# Reading an Interface One Mutation at a Time: A Minibinder Against a Flavin Reductase

Target, a flavin reductase from an Acidobacteriota bacterium: MDEDARRKVLRQVPYGMYVMTAIEEGAPAASTLTWLSQCSFHPPLVMIGIQTNSLMHAAVEKSGAVAVNFLAADQKEIAERFFKPPKVEDRKLHGLSFEPGPVTGAPLLVDLPAWLETRVVEKVKRGDHEVFVCEVAPFRLRAAPPRRDAVELRRLI

Starting binder, a 92-residue minibinder: GYTVSARLDSDGLELVARDKDTGQENVKRLPAETLTPNVRSLLFSTPVILIVVDEDGNERDITIDMRLEDGNLVLAVTQDGETTEVTTPISN

Predicted structure:
Amino acid sequence: MDEDARRKVLRQVPYGMYVMTAIEEGAPAASTLTWLSQCSFHPPLVMIGIQTNSLMHAAVEKSGAVAVNFLAADQKEIAERFFKPPKVEDRKLHGLSFEPGPVTGAPLLVDLPAWLETRVVEKVKRGDHEVFVCEVAPFRLRAAPPRRDAVELRRLI
Amino acid sequence: GYTVSARLDSDGLELVARDKDTGQENVKRLPAETLTPNVRSLLFSTPVILIVVDEDGNERDITIDMRLEDGNLVLAVTQDGETTEVTTPISN
Repeated sequence: MDEDARRKVLRQVPYGMYVMTAIEEGAPAASTLTWLSQCSFHPPLVMIGIQTNSLMHAAVEKSGAVAVNFLAADQKEIAERFFKPPKVEDRKLHGLSFEPGPVTGAPLLVDLPAWLETRVVEKVKRGDHEVFVCEVAPFRLRAAPPRRDAVELRRLI
Repeated sequence: GYTVSARLDSDGLELVARDKDTGQENVKRLPAETLTPNVRSLLFSTPVILIVVDEDGNERDITIDMRLEDGNLVLAVTQDGETTEVTTPISN
């Protein structure tokens, strides 16, 4: 298979678009993620491909944790912001507020519709991306009473 | 305790926890546009912790294991160590 034909075939693999976040010694990292797949139900595992010469790779390698932040269908513009690594500005990443995840400490982009924390349990390094096999913490959803946002109450410990 | 109900249809997923003593409802809605294939797969293969707030402002966790069976949405709801199942047809 010539290289052009191989590239055309591999482009047919569908991926979602997400934002992954991690933190190393107080320094958050965030990046657009496409190479995510579920790879086990019990235990619940995902695999995540991360470019080895990236700030994200360094943060995940050191901390052993990464969060996956989910986007609504109309939020492509948000994913595109994270093609470039953000700086923390006014306690935000590319204009999005974040909070430490209660299980791992990995940052959660709390204004997005959903998010997961994961812990690295295995790694495979054979190419320009390292594949992290990550165990998923329970998927957390905050319900709200009719007159109050339950997300705000979660912050009151 | 809470009675948990769900609806999954073309508009999305709605989870409602109703307090058996007070009747207060806590609602979580995931609109259809947020239910990408990966989100759906994770919701049905990973325990979900629904965080509810009672009238006094106290948080409680309700653990929900969701699955699809024969055109139904099935929830295994665990609270205070007890598990009950709720089955709801998926609306077209």

Flavin reductases use NAD(P)H to reduce flavins. The binder's site on this one is largely nonpolar, with Phe70, Leu116, Phe139 and Leu141 among its strand residues. Arginines 140 and 142 add positive charge, and Gln38 offers hydrogen bonds.

The starting binder met this surface with strand 3 (residues 26–30), a loop (34–39), helix 1 (41–45) and strand 4 (48–51). Strand 4 paired backbone to backbone with the target's 139–143 stretch, and Glu59 on strand 5 formed a salt bridge with the target's Arg142.

Both the structures and the verdicts on binding were computed, the verdicts from a predicted score of the interface; nothing was measured. Each step mutated the template, the best design so far.

## Step 1: Thr46Arg + Ile49Asp + Asp61Ser

This triple mutation was predicted to destabilize the complex, so the template stayed. In the template, Thr46 packed on the target's Pro138, and Ile49 lay against Pro138 and Arg140 while its backbone paired with Phe139 and Leu141. Asp61 only grazed Arg140. The variant's interface could not be modelled reliably. A likely factor is the charge Ile49Asp put in a partly nonpolar contact, though the three changes were not separated.

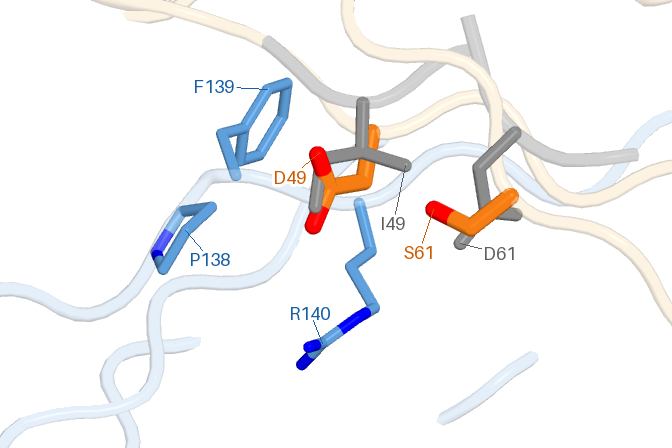
Ile49Asp and Asp61Ser in close-up, with the old side chains in gray, the new ones in orange and the target's Pro138, Phe139 and Arg140 in blue. Each close-up shows one of several predicted models, with close polar atoms joined by dashes; the text counts only contacts that most of the models share.

## Step 2: Leu50Gln

Made alone, this mutation was predicted to destabilize the complex strongly, and the template was kept. Leu50, on strand 4, packed on the target's small Ala143. No dependable model of the glutamine's contacts emerged. The probable cause is polarity: glutamine is a poor match for a nonpolar neighbor.

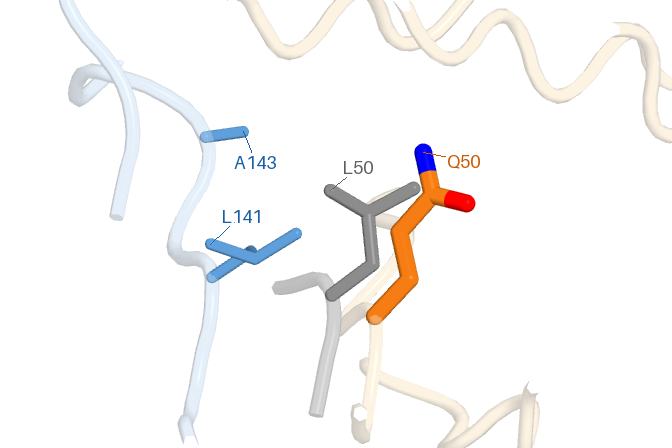
Leu50Gln in close-up, with the target's Leu141 and Ala143.

## Step 3: Lys28Asp + Leu30Phe + Leu42Ile

The trio came out behind in the prediction, and none of it was carried forward. Lys28 and Leu30, on strand 3, both packed on the target's Leu141, with Lys28 also touching Ala143; Leu42, on helix 1, packed on Leu116. The new contacts could not be placed with confidence, so the loss cannot be assigned to any one mutation.

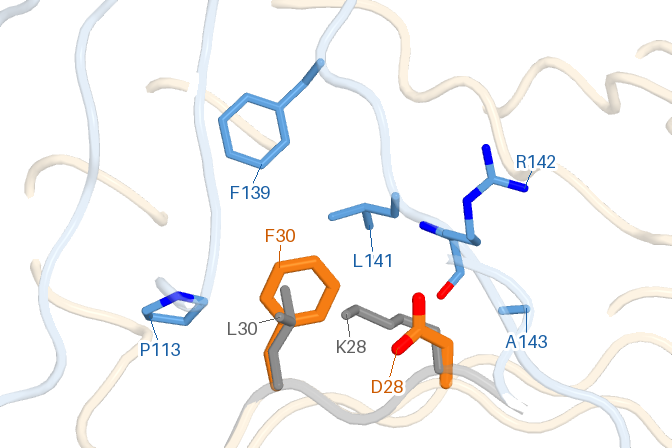
Lys28Asp and Leu30Phe, with the variant laid onto the earlier design's pose, near the target's Pro113, Phe139, Leu141, Arg142 and Ala143.

## Step 4: Glu33Asp + Leu42Ile + Pro47Ser

Together these mutations were predicted to stabilize the complex, and all three entered the template. Asp33 now packed on the target's Ala73, which Glu33 had hardly touched. Ile42 reached Gln38, Val46, Leu116 and Phe139, and its backbone hydrogen-bonded to Gln38. Ser47 kept the backbone pairing with Phe139 and added packing on Pro138. The broader contact may explain the gain, but the credit is shared.

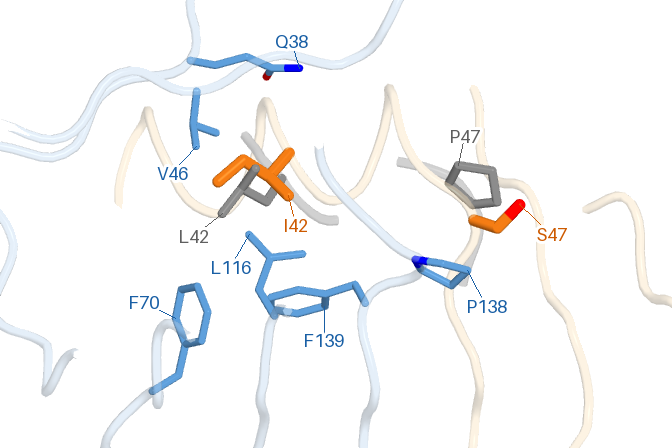
Leu42Ile and Pro47Ser in close-up, with the target's Gln38, Val46, Phe70, Leu116, Pro138 and Phe139.

## Step 5: Leu30Ala + Ile49Val + Ile51Phe

This set came out far behind in the prediction, leaving the template unchanged. Leu30 had packed on the target's Leu141, Ile49 on Pro138 and Arg140, and Ile51 had paired through its backbone with Leu141 and Ala143. The variant yielded no trustworthy interface. Two side chains shrank and one grew, so the fit probably suffered, but which change mattered most is unknown.

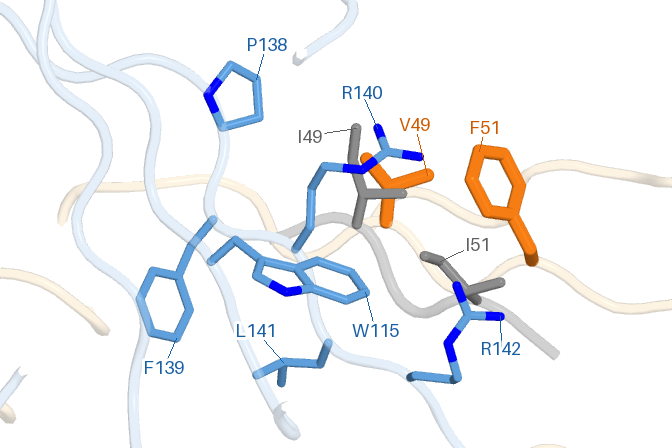
Ile51Phe and Ile49Val, with the variant laid onto the earlier design's pose, near the target's Trp115, Pro138, Phe139, Arg140, Leu141 and Arg142.

## Step 6: Val27Thr + Asn38Phe + Val52Ala

The combination was predicted to destabilize the complex and was dropped. Thr27 kept its backbone pairing with the target's Ala144, and position 52 had little contact to lose. Phe38 gave up the asparagine side chain's hydrogen bond to the backbone of Leu36, but packed on Tyr18, Leu36, Gln38, Val46 and Phe70. Meanwhile Ile42 lost its hydrogen bond to Gln38 and its packing on Leu116. Perhaps the bulky ring displaced Ile42 from the same patch.

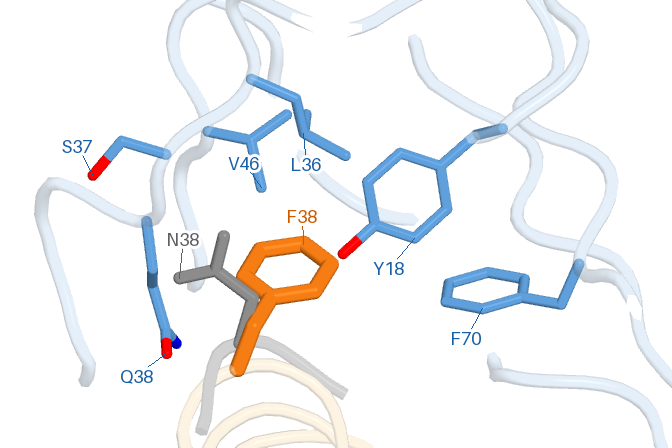
Asn38Phe in close-up, with the target's Tyr18, Leu36, Ser37, Gln38, Val46 and Phe70.

## Step 7: Ser41Gly + Leu43Phe + Ser45Arg

These helix 1 mutations were predicted to destabilize the complex by a wide margin, and the template stood. Ser41 and Ser45 had both hydrogen-bonded to the target's Gln38, Ser45 also packed on Phe41, and Leu43 sat on Phe139. The altered helix could not be positioned confidently. Glycine has no side chain to replace serine's hydrogen bond, which may be part of the cost.

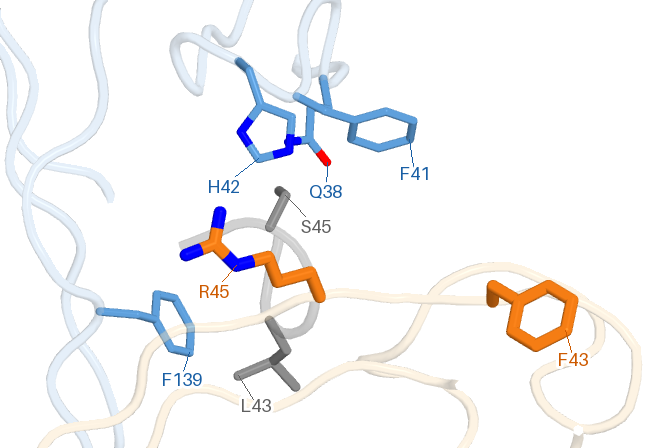
Ser45Arg and Leu43Phe, with the variant laid onto the earlier design's pose, near the target's Gln38, Phe41, His42 and Phe139.

## Step 8: Leu15Lys + Asn26Glu + Asp61Glu

The three came out far behind in the prediction, and the template held. Leu15 had scarcely met the target's Leu141, Asn26 had packed on Ala144, and Asp61 had formed a salt bridge with Arg140. The new interface was not reliably modelled. Glu61 kept the negative charge, so the likelier burden is the new charge at positions 15 and 26, beside nonpolar residues.

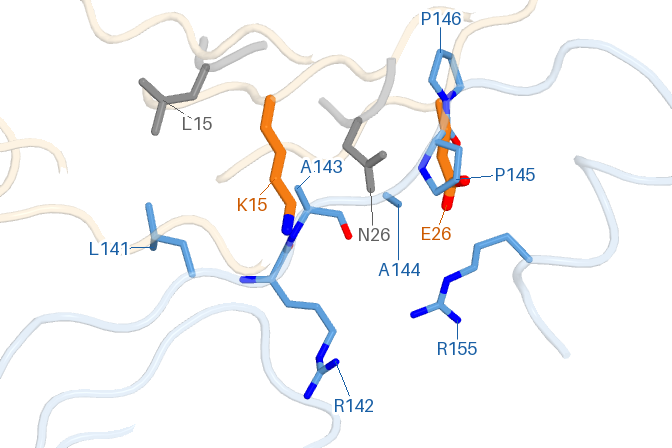
Asn26Glu and Leu15Lys, with the variant laid onto the earlier design's pose, near the target's Leu141, Arg142, Ala143, Ala144, Pro145, Pro146 and Arg155.

## Step 9: Ile42Phe + Val48His

This pair was predicted to destabilize the complex, so Ile42 and Val48 remained. Phe42 gained packing on the target's Leu36 and Phe70 but lost the backbone hydrogen bond to Gln38. His48 exchanged packing on Leu141 for contact with Phe139, including a side-chain hydrogen bond to its backbone. Binder residues Lys28 and Leu30 also lost their packing on Leu141. Those losses may have outweighed the gains.

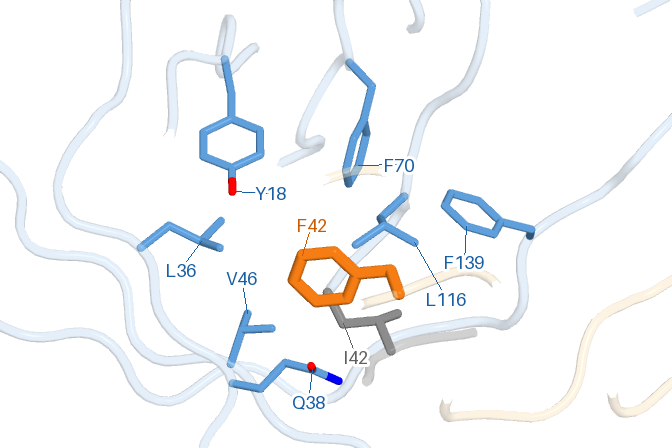
Ile42Phe in close-up, with the target's Tyr18, Leu36, Gln38, Val46, Phe70, Leu116 and Phe139.

## Step 10: Val48Pro + Ile49Val + Glu59Met

The outcome was a large predicted destabilization, and nothing was carried forward. Val48 had packed on the target's Leu141, Ile49 had paired with Phe139 and Leu141, and Glu59 had bridged to Arg142. The variant's contacts were too uncertain to read. Proline commonly disrupts strands, and methionine cannot form a salt bridge; either could have contributed.

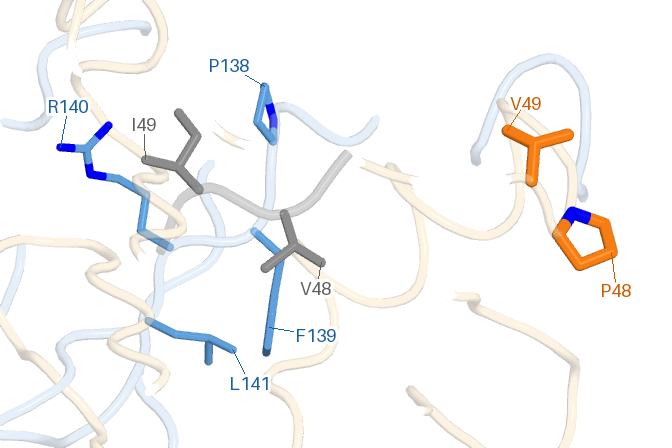
Ile49Val and Val48Pro, with the variant laid onto the earlier design's pose, near the target's Pro138, Phe139, Arg140 and Leu141.

## Step 11: Asn26Gln + Thr34Met

The pair came out ahead in the prediction, and both mutations joined the template. Gln26 packed on the target's Ala144 just as Asn26 had. In the loop, Thr34 had only brushed residues 71–73, whereas Met34 packed on Phe70, Leu71 and Pro113. The longer, nonpolar side chain plausibly explains the gain, though the two mutations were not tested apart.

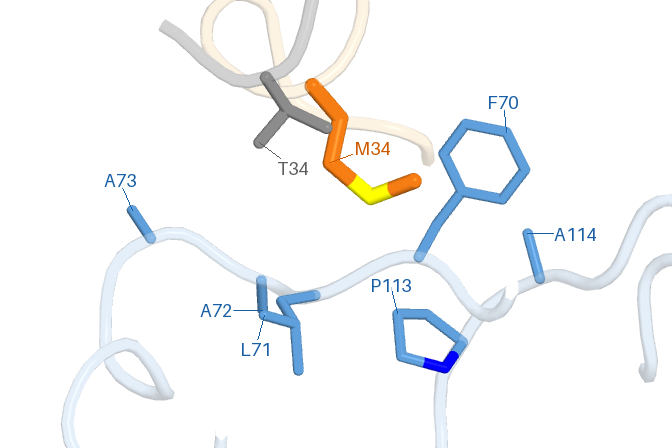
Thr34Met in close-up, with the target's Phe70, Leu71, Ala72, Ala73, Pro113 and Ala114.

## Step 12: Lys28Ala

This single mutation was predicted to stabilize the complex strongly, and Ala28 became part of the template. The lysine side chain had hydrogen-bonded to the backbone of the target's Pro113 and packed on Pro113 and Leu141. Alanine gave that up and settled on Leu141 and Ala143. A small, uncharged side chain probably suits this nonpolar spot better than a long, charged one.

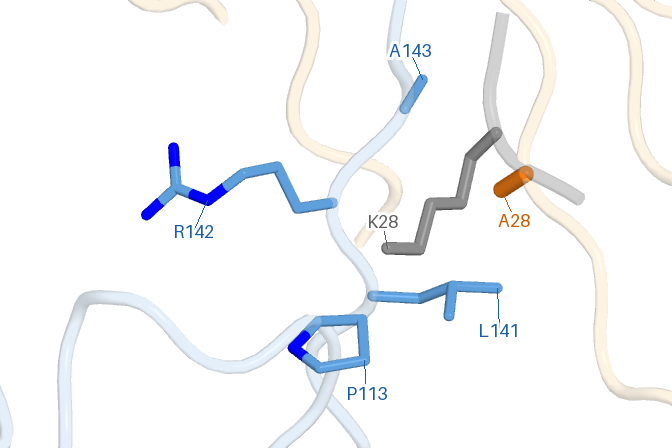
Lys28Ala in close-up, with the target's Pro113, Leu141, Arg142 and Ala143.

## Step 13: Ile51Trp

On its own, this mutation came out far behind in the prediction, and Ile51 was retained. Trp51 kept the backbone pairing with the target's Leu141 and Ala143, but moved its packing from Arg140 to Trp115 and Arg142. The binder's Glu59 lost its salt bridge with Arg142. The large ring may have crowded out that charge pair.

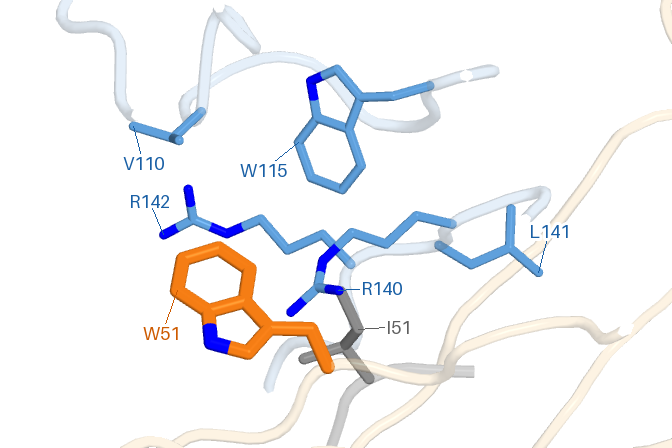
Ile51Trp in close-up, with the target's Val110, Trp115, Arg140, Leu141 and Arg142.

## Step 14: Val39Ile + Ile42Leu + Leu50Ile

These aliphatic swaps were together predicted to stabilize the complex, and all were adopted. Ile39 moved from the target's Tyr18 and Phe70 to Leu36 and Ser37. Leu42 kept its backbone hydrogen bond to Gln38 and traded Leu116 for Phe139. Ile50 touched Ala143 more lightly than Leu50 had. Elsewhere, the binder's Thr36 and Pro37 gained contact with Pro14, which may have helped. No single swap can be credited.

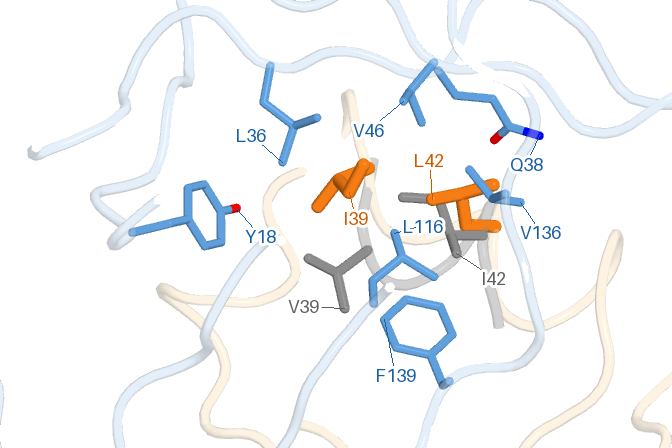
Ile42Leu and Val39Ile in close-up, with the target's Tyr18, Leu36, Gln38, Val46, Leu116, Val136 and Phe139.

## Step 15: Glu14Gln + Leu42Trp + Ile50Ser

The trio was predicted to destabilize the complex greatly, and the template survived intact. Position 14 had no steady contact with the target. Leu42 had packed on Gln38, Val46 and Phe139, while Ile50 lightly touched Leu141 and Ala143. No clear picture of the new interface was obtained. Trp42's bulk and Ser50's polarity are both plausible causes.

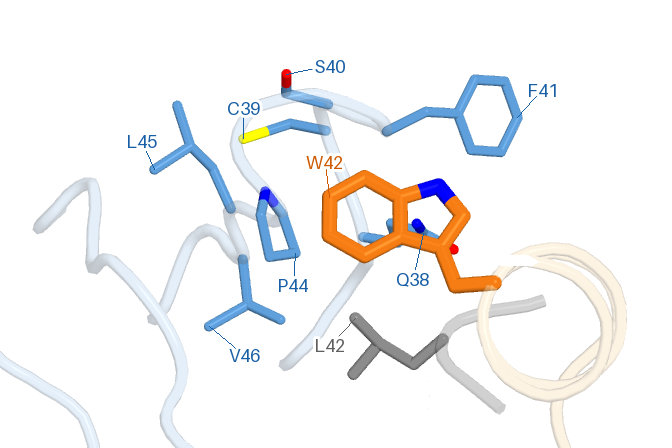
Leu42Trp, with the variant laid onto the earlier design's pose, near the target's Gln38, Cys39, Ser40, Phe41, Pro44, Leu45 and Val46.

## Step 16: Glu14Thr + Met34Leu

The double mutation came out behind in the prediction, and Met34 stayed. Leu34 reproduced methionine's contacts: packing on the target's Tyr18, Phe70 and Leu71, and a backbone hydrogen bond to Tyr18. Position 14 still had no steady contact. The visible loss was at Pro14, which the binder's Thr36 and Pro37 no longer touched. The contacts at the mutated positions do not explain the result.

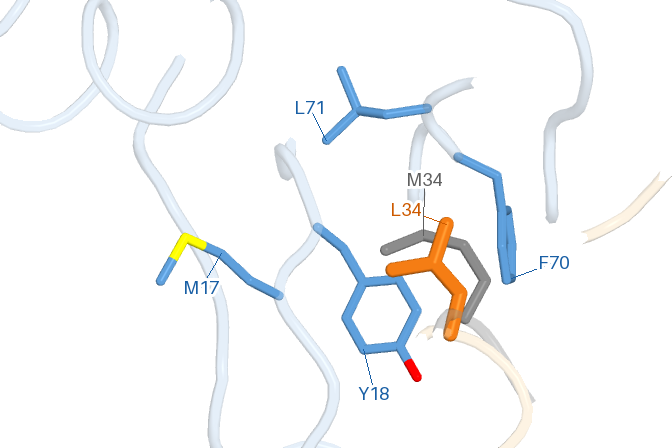
Met34Leu in close-up, with the target's Met17, Tyr18, Phe70 and Leu71.

## Step 17: Ile39Val + Ile51Ala

Both side chains were shortened, and the pair was predicted to destabilize the complex; the template was unchanged. Val39 shifted to the target's Phe70 and Phe139. Ala51 barely reached Arg140, Leu141 and Ala143, losing the firm packing and backbone pairing of Ile51. Alanine is probably too small there, although Val39 may share the blame.

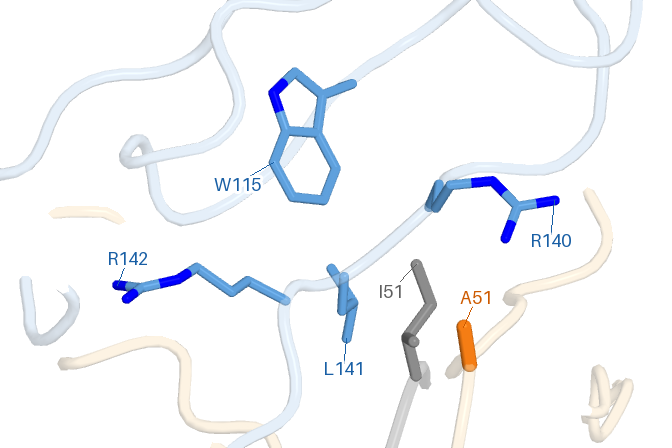
Ile51Ala in close-up, with the target's Trp115, Arg140, Leu141 and Arg142.

## Step 18: Gln26Ile + Ile49Leu + Ile51Glu

This set came out far behind in the prediction and was not adopted. Ile26 and Leu49 preserved the contacts of the residues they replaced. Glu51, however, lost the packing on the target's Arg140 and the backbone pairing with Leu141 and Ala143. Contact with Pro14 vanished too. The change at 51 is the likeliest source, since its charge brought no salt bridge with Arg140.

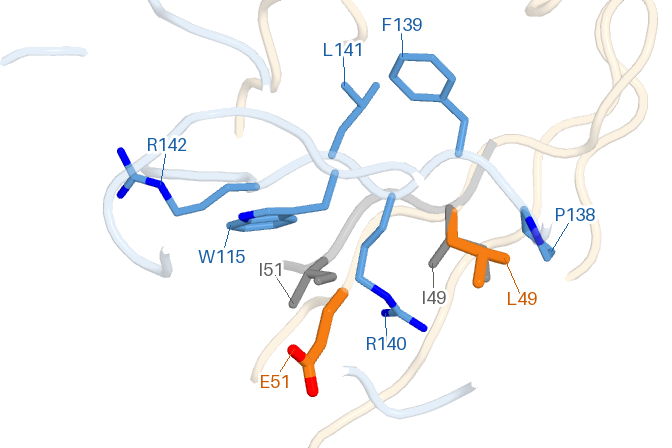
Ile49Leu and Ile51Glu in close-up, with the target's Trp115, Pro138, Phe139, Arg140, Leu141 and Arg142.

## The final design

The best design was the template from Step 14, predicted to be far more stable in complex than the starting binder: GYTVSARLDSDGLELVARDKDTGQEQVARLPADMLTPNIRSLLFSTSVIIIVVDEDGNERDITIDMRLEDGNLVLAVTQDGETTEVTTPISN

It differed by Asn26Gln, Lys28Ala, Glu33Asp, Thr34Met, Val39Ile, Pro47Ser and Leu50Ile; position 42 had returned to leucine. In its model, Asp33 formed a salt bridge with the target's Lys76, and Asp61 one with Arg140.

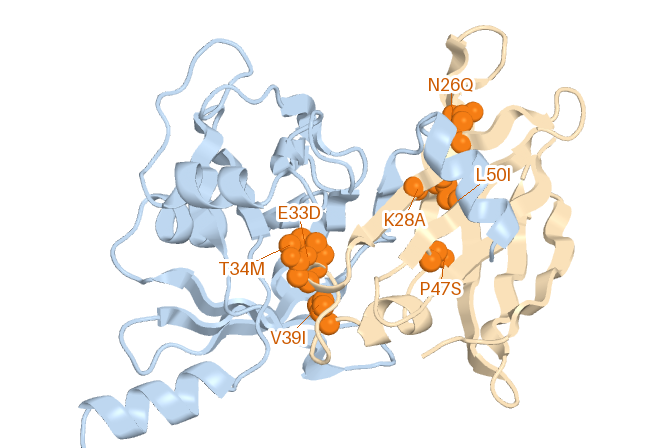
The whole final complex, with the target in pale blue, the binder in pale orange and the side chains that differ from the start as orange spheres.

## What this target wants from a binder

The clearest lessons come from mutations made alone. Facing the target's Leu141 and Ala143, the predictions favor a small, uncharged residue at binder position 28, and an aliphatic one rather than glutamine at 50. At 51 they favor isoleucine over tryptophan; phenylalanine, alanine and glutamate also appeared only in losing sets.

Other lessons are less certain because mutations came together. At 42, leucine and isoleucine both appeared in favored designs, while phenylalanine and tryptophan did not. At 34, methionine looks useful against Phe70 and Leu71, and at 49 no replacement for isoleucine was favored. Ser41 and Ser45 are worth keeping for their hydrogen bonds to Gln38, as are acidic residues facing Lys76 and Arg140.

Overall, the predictions favor medium-sized aliphatic side chains along strand 4, backed by its backbone pairing with residues 139–143. They advise against placing charge or large rings in the nonpolar center, and against judging a mutation by its new contacts alone.